# Shaping a minibinder for a Caenorhabditis SAM domain-containing protein

The target, a SAM domain-containing protein from Caenorhabditis: MDQPQLHKPREPLKVGPRGGKVYTPPGKGMDIRKWNKEDVDMWMTCFLRPDMYPNTYLATTKQQIDGETLYWMVKEPQKDIHQVLQIPFLSYRVMMRNAAAVINKHTEVTFQKNWAKFRARRNRST

The starting minibinder: LSEKDFKRALEILKEIASKEGVMFSDLVEEVQRELENLDIRDAKEFEKEVKKAAYRVVKRFKQ

Here is the predicted structure of the unmutated complex.
Amino acid sequence: MDQPQLHKPREPLKVGPRGGKVYTPPGKGMDIRKWNKEDVDMWMTCFLRPDMYPNTYLATTKQQIDGETLYWMVKEPQKDIHQVLQIPFLSYRVMMRNAAAVINKHTEVTFQKNWAKFRARRNRST
Amino acid sequence: LSEKDFKRALEILKEIASKEGVMFSDLVEEVQRELENLDIRDAKEFEKEVKKAAYRVVKRFKQ
């Protein structure tokens, strides 16, 4: 009967602002490389909830994965990297899926913003 | 060129990246770099130039 720590929800751990279809840490944008390890931990609570997966979540946060590591996991996927990082396969799978979604969304938004700047730099066309 | 034209270009690049097995983000960045200094004002011309640039970039990635 002595497991209150496994059922103690933390308000910030359950919420990263949901911009459209992707999850991001509170107060952070979609540039994953700028996320620190605490940002990654909070981001994971959106799809790897500590109240539902307490042992999996703790095993993953113990490895102190920061945004730089997460970014490279997606950009240069390595066979069995979850074993090297000592994280559960469930964590690896959901982190990869959600990080790829963030990277793709960031790319789309950046492309649109850059082309808007390109249009603004043209001489007036009227 | 409008926001609709840029969204169409993104969909084209997403499809090419998937078909050719290259990273979408890398493809978009390189295509943008090749085209950003060109004064393309026609939507149909823009679409054609995006496709041409995409395949040039894919060839570079596969070398």
């Amino acid at each position: 009967m002595d497991q209150p720590q496994l059922h103690k929800p933390r308000e910030p751990l359950k919420v990263g602002p949901r911009g459209g279809k992707v999850y991001t840490p509170p107060g952070k944008g979609m540039d994953i490389r700028k996320w620190n390890k605490e940002d990654v931990d909070m981001w994971m609570t959106c799809f790897l909830r500590p109240d539902m997966y307490p042992n999996t979540y703790l095993a993953t946060t113990k490895q102190q994965i920061d945004g730089e590591t997460l970014y490279w996991m997606v950009k240069e996927p390595q066979k069995d990297i979850h074993q090297v990082l000592q994280i559960p396969f469930l964590s690896y799978r959901v982190m990869m899926r959600n990080a790829a979604a963030v990277i793709n969304k960031h790319t789309e938004v950046t492309f649109q913003k850059n082309w808007a700047k390109f249009r603004a730099r043209r001489n007036r066309s009227t | 060129l409008s926001e609709k034209d840029f969204k169409r270009a993104l969909e084209i690049l997403k499809e090419i990246a998937s078909k050719e097995g290259v990273m979408f983000s890398d493809l978009v960045e390189e295509v943008q770099r090749e085209l950003e200094n060109l004064d393309i004002r026609d939507a149909k011309e823009f679409e054609k130039e995006v496709k041409k640039a995409a395949y040039r970039v894919v060839k570079r990635f596969k070398q």

Nothing here was tested at the bench: all structures and effects on binding are a model's predictions.

## Contacts near the target's Glu108, Arg119 and Arg122

What does F24H do? Phe24, in the binder's second helix, packs against the target's Asn104, Thr107 and Glu108.

Result: The mutant is less likely to bind, by the model, than the starting design, and it has no reliable placement on the target. Histidine's smaller, more polar ring may cover this surface poorly.

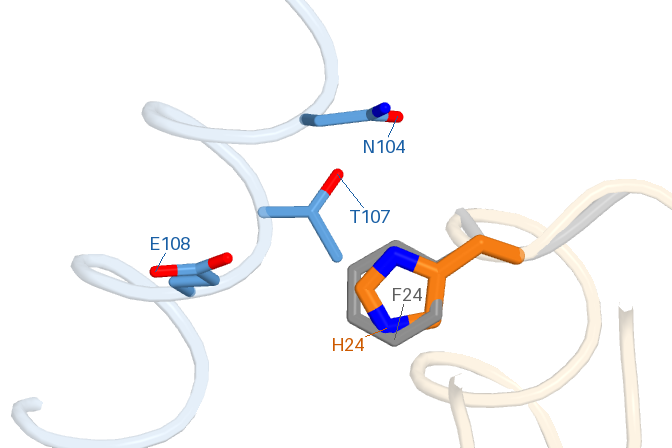
F24H, laid onto the earlier design's pose, beside Asn104, Thr107 and Glu108, with the old side chain gray, the new one orange and target residues blue. Dashes in these pictures mark polar contacts in a single prediction; the text goes by what most predictions agree on, which may be fewer bonds.

How does L1I fare? Leu1, at the binder's tip, only grazes the target's Arg119.

Result: The change is predicted to be tolerated. Ile1 brushes the target's Arg119 and Arg122, while the binder's Asp39 loses its salt bridge to Arg122. So light a contact probably does little to distinguish two similar side chains.

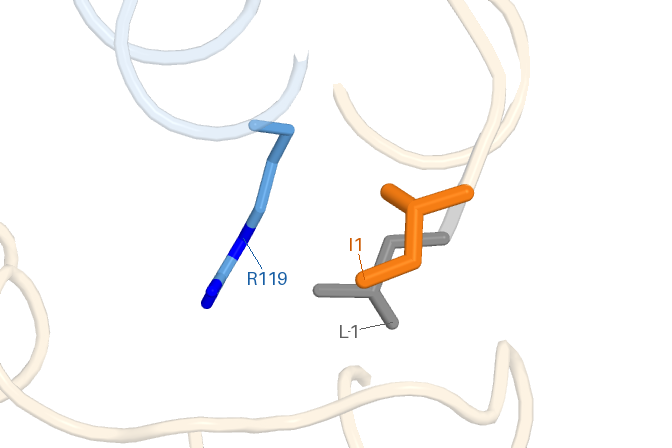
L1I beside the target's Arg119.

What follows from R41M? Arg41, in a binder loop, lies near the target's Arg122, another positive charge.

Result: The mutant is about as likely to bind, by the model. Met41 makes only faint contact with Arg122. Any repulsion was probably weak, perhaps because flexible, charged side chains can turn toward water.

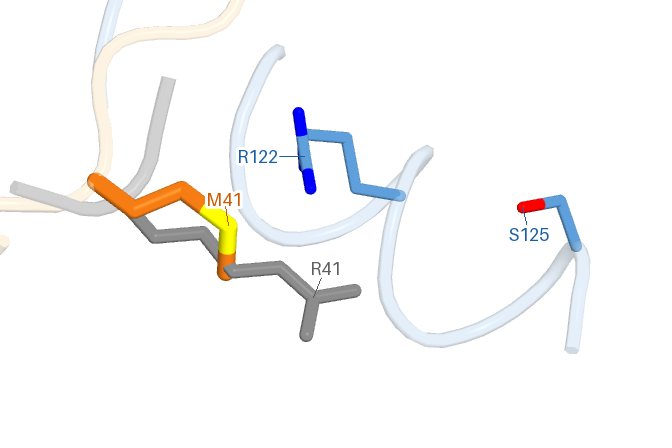
R41M with the target's Arg122 and Ser125.

What about F24I, where the binder's phenylalanine ring meets the target's Asn104, Thr107 and Glu108?

Result: This change is predicted to be tolerated. Ile24 just reaches Asn104 and Thr107. The binder's Met23 and Ser25 pick up the target's Tyr71, although Ser25 lets go of Lys75 and Thr107. New contacts nearby may make up for the missing ring.

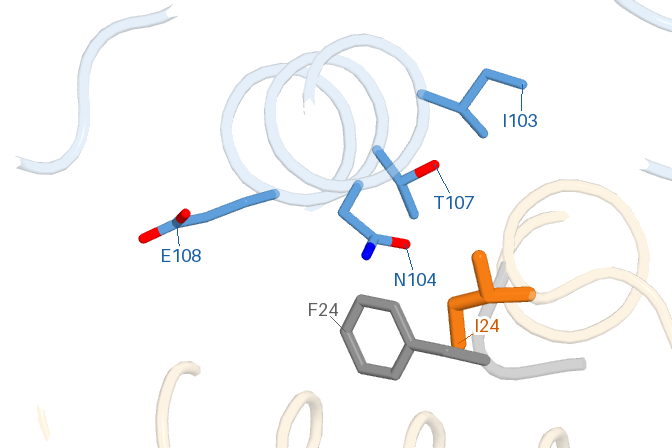
F24I with the target's Ile103, Asn104, Thr107 and Glu108.

## The surface from the target's Phe111 to Arg122

What happens with L10Y? Leu10, in the binder's first helix, rests on the target's Glu108, Phe111 and Gln112.

Result: The model predicts the change to be damaging and cannot place the binder with confidence. Tyrosine's hydroxyl may be hard to accommodate here, but there are no dependable contacts to show it.

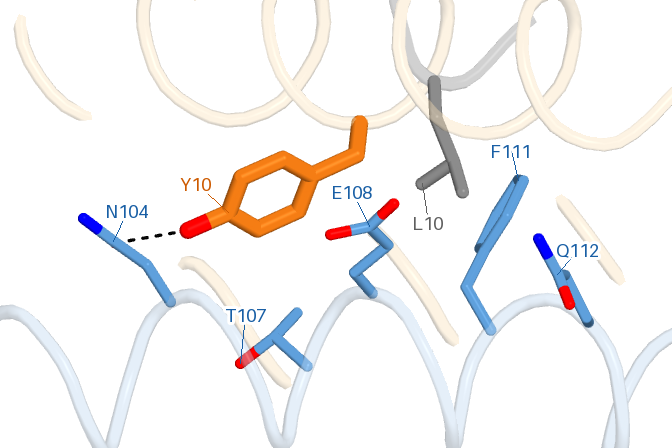
L10Y with the target's Asn104, Thr107, Glu108, Phe111 and Gln112.

How does L35I compare? Leu35, in the binder's second helix, lies against the target's Trp115.

Result: It is predicted to be tolerated, even though Ile35 holds no consistent contact with the target. The binder's Phe6, Gln32 and Phe46 also cover Trp115, which may make this one contact dispensable.

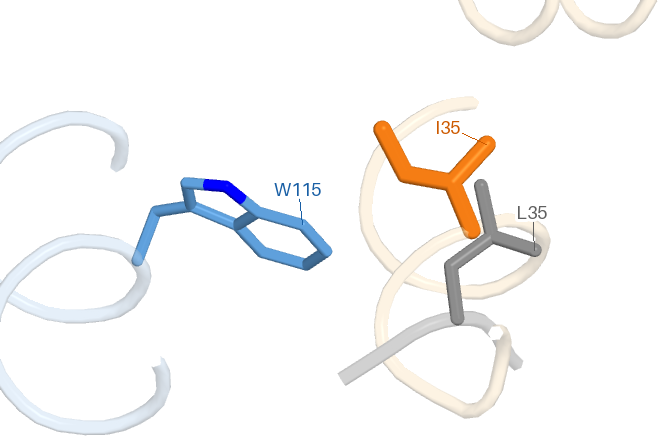
L35I beside the target's Trp115.

What is the effect of N37V, at a binder loop residue with no lasting target contact?

Result: The likelihood of binding, by the model, hardly moves. Val37 also stays clear of the target, so the shift from polar to hydrophobic presumably has little to act on.

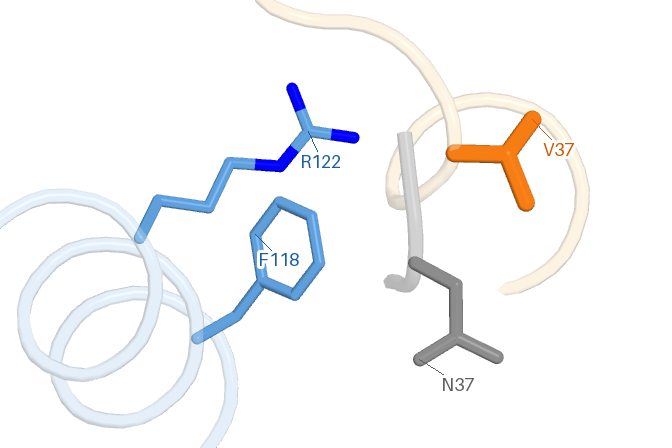
N37V with the target's Phe118 and Arg122.

And L38M, next door in the same loop, where the binder's leucine skims the target's Phe118?

Result: This too is predicted to be tolerated. Met38 skims the target's Arg122 instead, apparently trading one marginal contact for another.

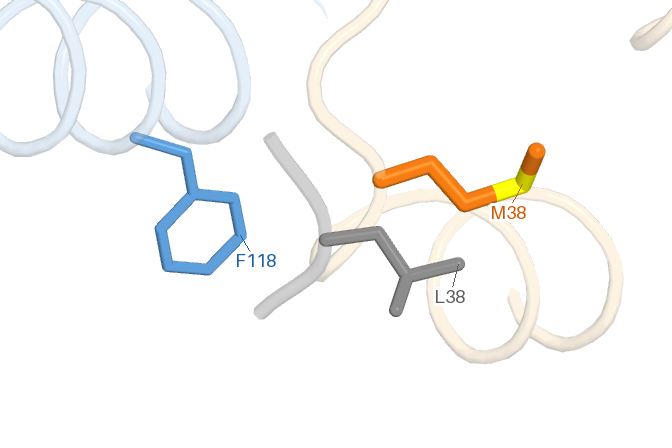
L38M beside the target's Phe118.

## The binder's first two helices

What does E3D bring? Glu3, early in the binder's first helix, has no persistent contact with the target.

Result: The mutant is neither more nor less likely to bind, by the model. Asp3 keeps the negative charge and likewise finds no partner. None of the changes so far is kept, and the starting design remains the best.

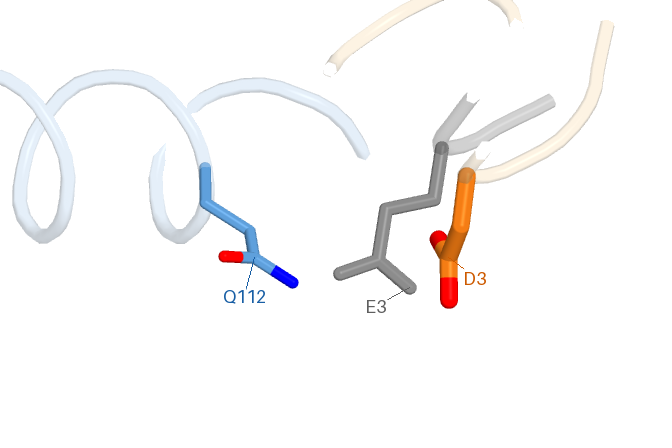
E3D with the target's Gln112.

How does L10E turn out, given that the binder's Leu10 packs against the target's Glu108, Phe111 and Gln112?

Result: The change is predicted to be tolerated, and it is not kept. Glu10 still touches Phe111, but it sits near the like charge of Glu108. The binder's Leu13 now reaches Phe111, and its Met23 reaches the target's Ala100 and Asn104. This extra packing may offset the repulsion.

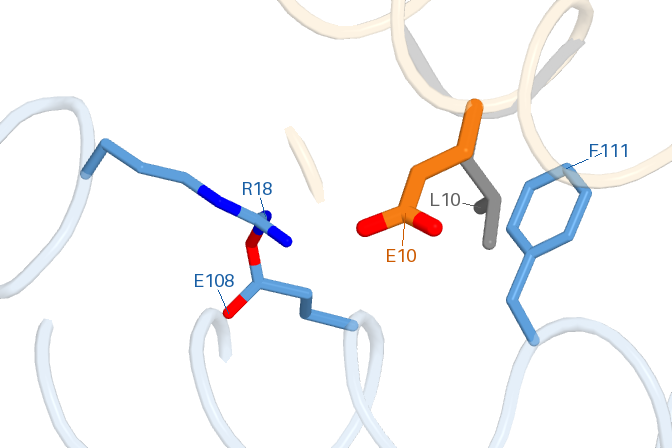
L10E with the target's Arg18, Glu108 and Phe111, the old binder laid onto the new pose.

What comes of K14R/E36K? Lys14, in the binder's first helix, forms a salt bridge with the target's Glu108. Glu36, in the second helix, brushes the target's Phe118.

Result: The mutant is far more likely to bind, by the model, and becomes the best design so far. Arg14 keeps the salt bridge and packs against the target's Arg18 despite their shared charge, while Lys36 settles onto Phe118. The backbone of the binder's Ser25 gains a hydrogen bond to the target's Asn104, and the binder's Phe24 loses touch with Thr107.

Arginine's flat guanidinium group can stack on another arginine, and lysine's long carbon chain can lie across an aromatic ring. Either could help, but the changes came together, so neither can take the credit alone.

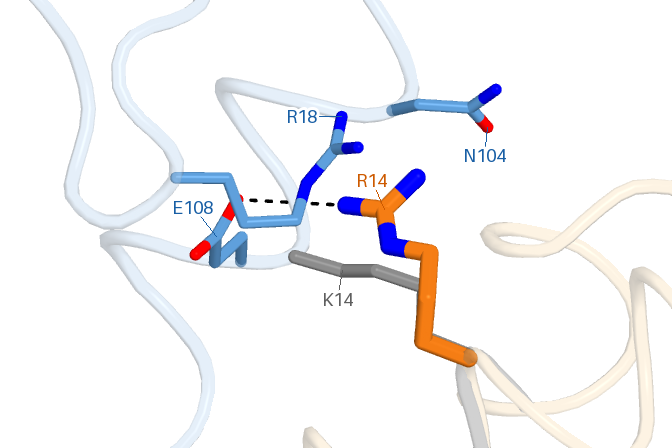
K14R with the target's Arg18, Asn104 and Glu108, the old binder laid onto the new pose.

With Arg14 and Lys36 in place, what does F24Y do? The binder's Phe24 now rests on the target's Asn104 and Glu108.

Result: The change is predicted to be advantageous and is carried forward. Tyr24 keeps both contacts and adds a hydrogen bond to Glu108. The likely benefit is that the ring preserves the packing while the hydroxyl finds an acceptor in the carboxylate. Elsewhere, the binder's Gln32 gains a hydrogen bond to the target's Asn114, while its Ala9 and Leu10 slip off the target's Phe111 and its Phe6 leaves Trp115.

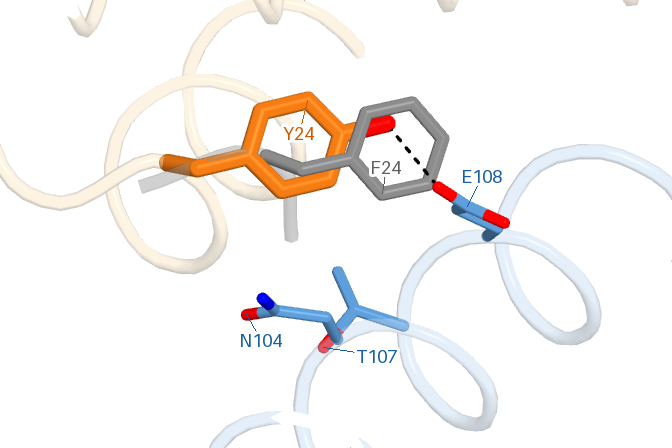
F24Y with the target's Asn104, Thr107 and Glu108.

What about L10F on this background, where the binder's Leu10 packs only against the target's Glu108?

Result: The mutant is more likely to bind, by the model, and is the new best design so far. Phe10 spans the target's Glu108, Phe111 and Gln112. The binder's Phe6 returns to the target's Trp115, and its Phe46 meets Phe111. The larger side chain seems to complete an aromatic cluster across the interface. Tyrosine's poor showing here could reflect its hydroxyl, although it was tried in a different background.

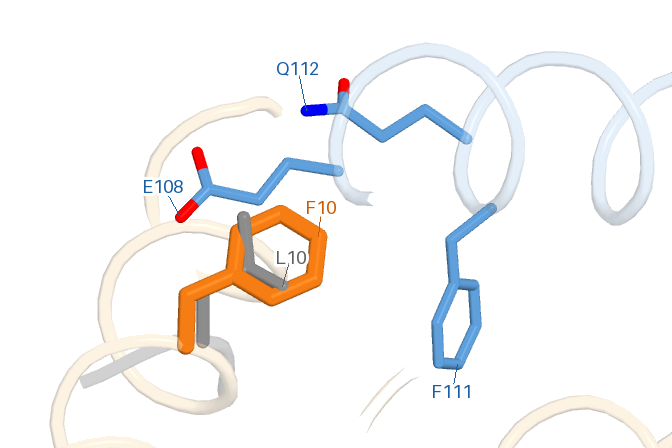
L10F with the target's Glu108, Phe111 and Gln112.

## Around the target's aromatic side chains

How does V31T/L38M fare? Val31, in the binder's second helix, grazes the target's Phe111. The backbone of the binder's Leu38 now makes a hydrogen bond to the target's Arg122.

Result: The pair is predicted to be tolerated and is not adopted. Thr31 has no regular target contact, and Met38 lightly touches the target's Trp115 and Arg122. The backbone bond to Arg122 passes to the binder's Asn37, which may compensate. The binder's Glu29 also loses a salt bridge to the target's Lys75.

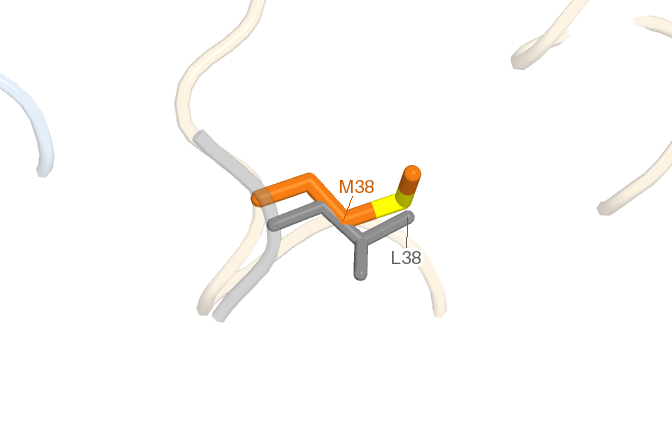
L38M, with no target residue close enough to be drawn.

What follows from F10I, where the binder's Phe10 covers the target's Glu108, Phe111 and Gln112?

Result: The change is predicted to be severely damaging. Ile10 reaches only Glu108. The binder's Phe6 and Leu35 both come off the target's Trp115, and the salt bridge from its Glu29 to the target's Lys75 breaks. A shorter side chain that branches near the backbone probably cannot hold the aromatic cluster together. Leucine and glutamate served comparably in the starting design, so the loss seems to concern what phenylalanine adds, and perhaps isoleucine's shape as well.

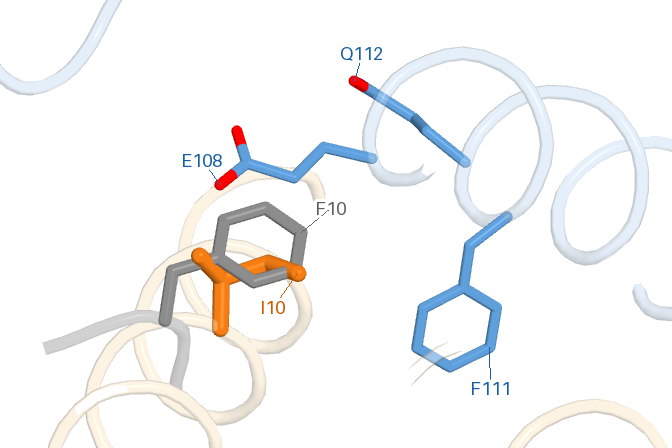
F10I with the target's Glu108, Phe111 and Gln112.

What does K36V do? The binder's Lys36 lies on the target's Phe118, and its backbone makes a hydrogen bond to the target's Arg122.

Result: The mutant is about as likely to bind, by the model, as the best design so far, so Lys36 stays. Val36 still packs against Phe118, though the backbone bond goes and the binder's Leu35 leaves the target's Trp115. This suggests that a nonpolar contact is enough here and that the positive charge is optional.

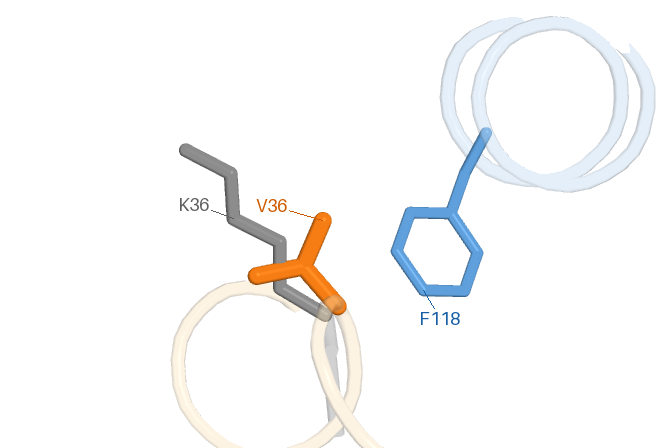
K36V beside the target's Phe118.

## The start of the binder's second helix

How does Y24K turn out? The binder's Tyr24 packs against the target's Asn104 and Glu108 and makes a hydrogen bond to the latter.

Result: The mutant is much less likely to bind, by the model, and no trustworthy pose emerges. Lysine could in principle pair with Glu108, but charge alone does not appear to suffice. Phenylalanine, isoleucine and tyrosine all offer substantial nonpolar surface, whereas histidine and lysine are more polar, which may be why both fare poorly.

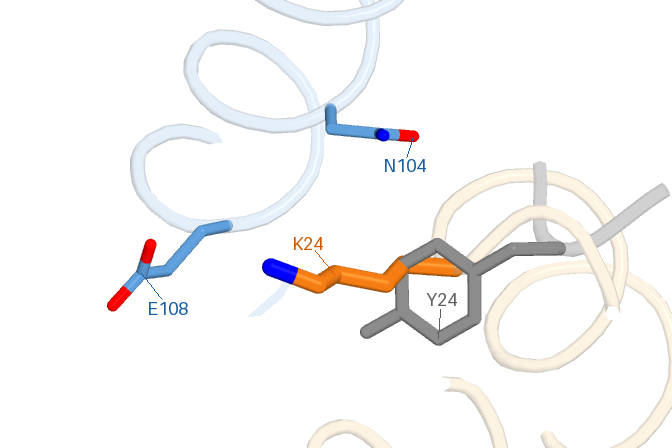
Y24K with the target's Asn104 and Glu108.

What comes of M23Y/E29N? The binder's Met23, in the loop before the second helix, packs against the target's Lys75. Its Glu29, within that helix, forms a salt bridge with the same lysine.

Result: The pair is predicted to be damaging and is dropped. Tyr23 only brushes the target's Val74, Lys75 and Pro77, and the uncharged Asn29 merely grazes Thr107. A looser hold on Lys75 is a plausible cause, but the loss cannot be assigned to either change alone.

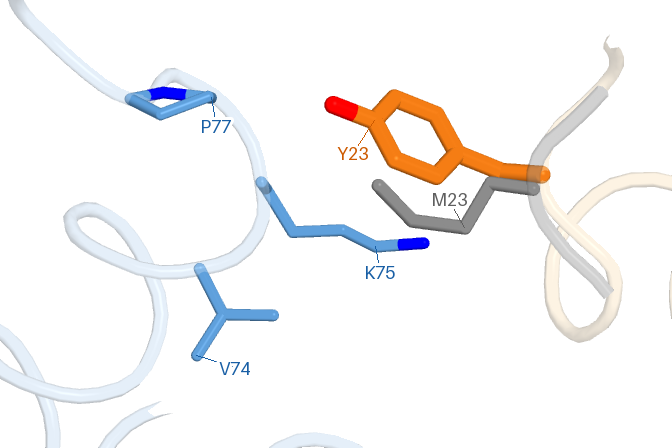
M23Y with the target's Val74, Lys75 and Pro77.

## What the target wants

The best design overall carries L10F/K14R/F24Y/E36K. It is far more likely to bind, by the model, than the starting design, and its interface is predicted with confidence.

Its sequence: LSEKDFKRAFEILREIASKEGVMYSDLVEEVQRELKNLDIRDAKEFEKEVKKAAYRVVKRFKQ

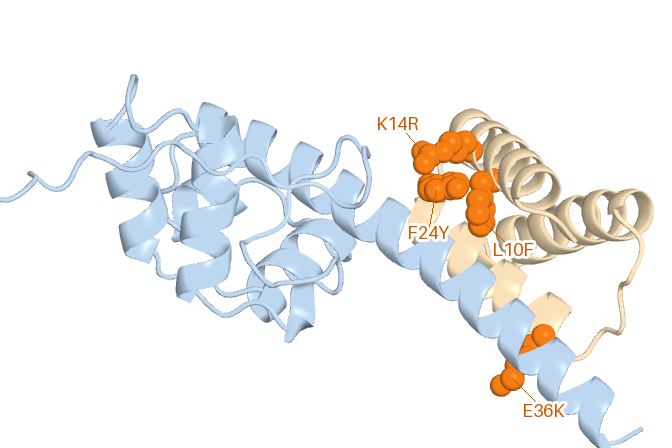
The whole final complex, with the target pale blue, the binder pale orange and the side chains that differ from the start as orange spheres.

The predictions favor hydrophobic, largely aromatic cover for the target's Phe111 and Trp115. Phenylalanine is preferred at binder position 10, supported by the binder's Phe6, Val28 and Phe46. At the target's Glu108, they favor tyrosine at binder position 24, for both packing and a hydrogen bond, beside a salt bridge from position 14. Arg14 is favored together with Lys36, although valine also serves at position 36 against the target's Phe118.

The target's Lys75 is met by the binder's Met23, Ser25, Asp26 and Glu29, a group of nonpolar, hydrogen-bonding and acidic side chains whose individual contributions remain untested. Binder positions 1, 3, 31, 35, 37, 38 and 41 accept the changes tried, with no predicted gain. The predictions argue against histidine or lysine at position 24, tyrosine or isoleucine at position 10, and the M23Y/E29N pair.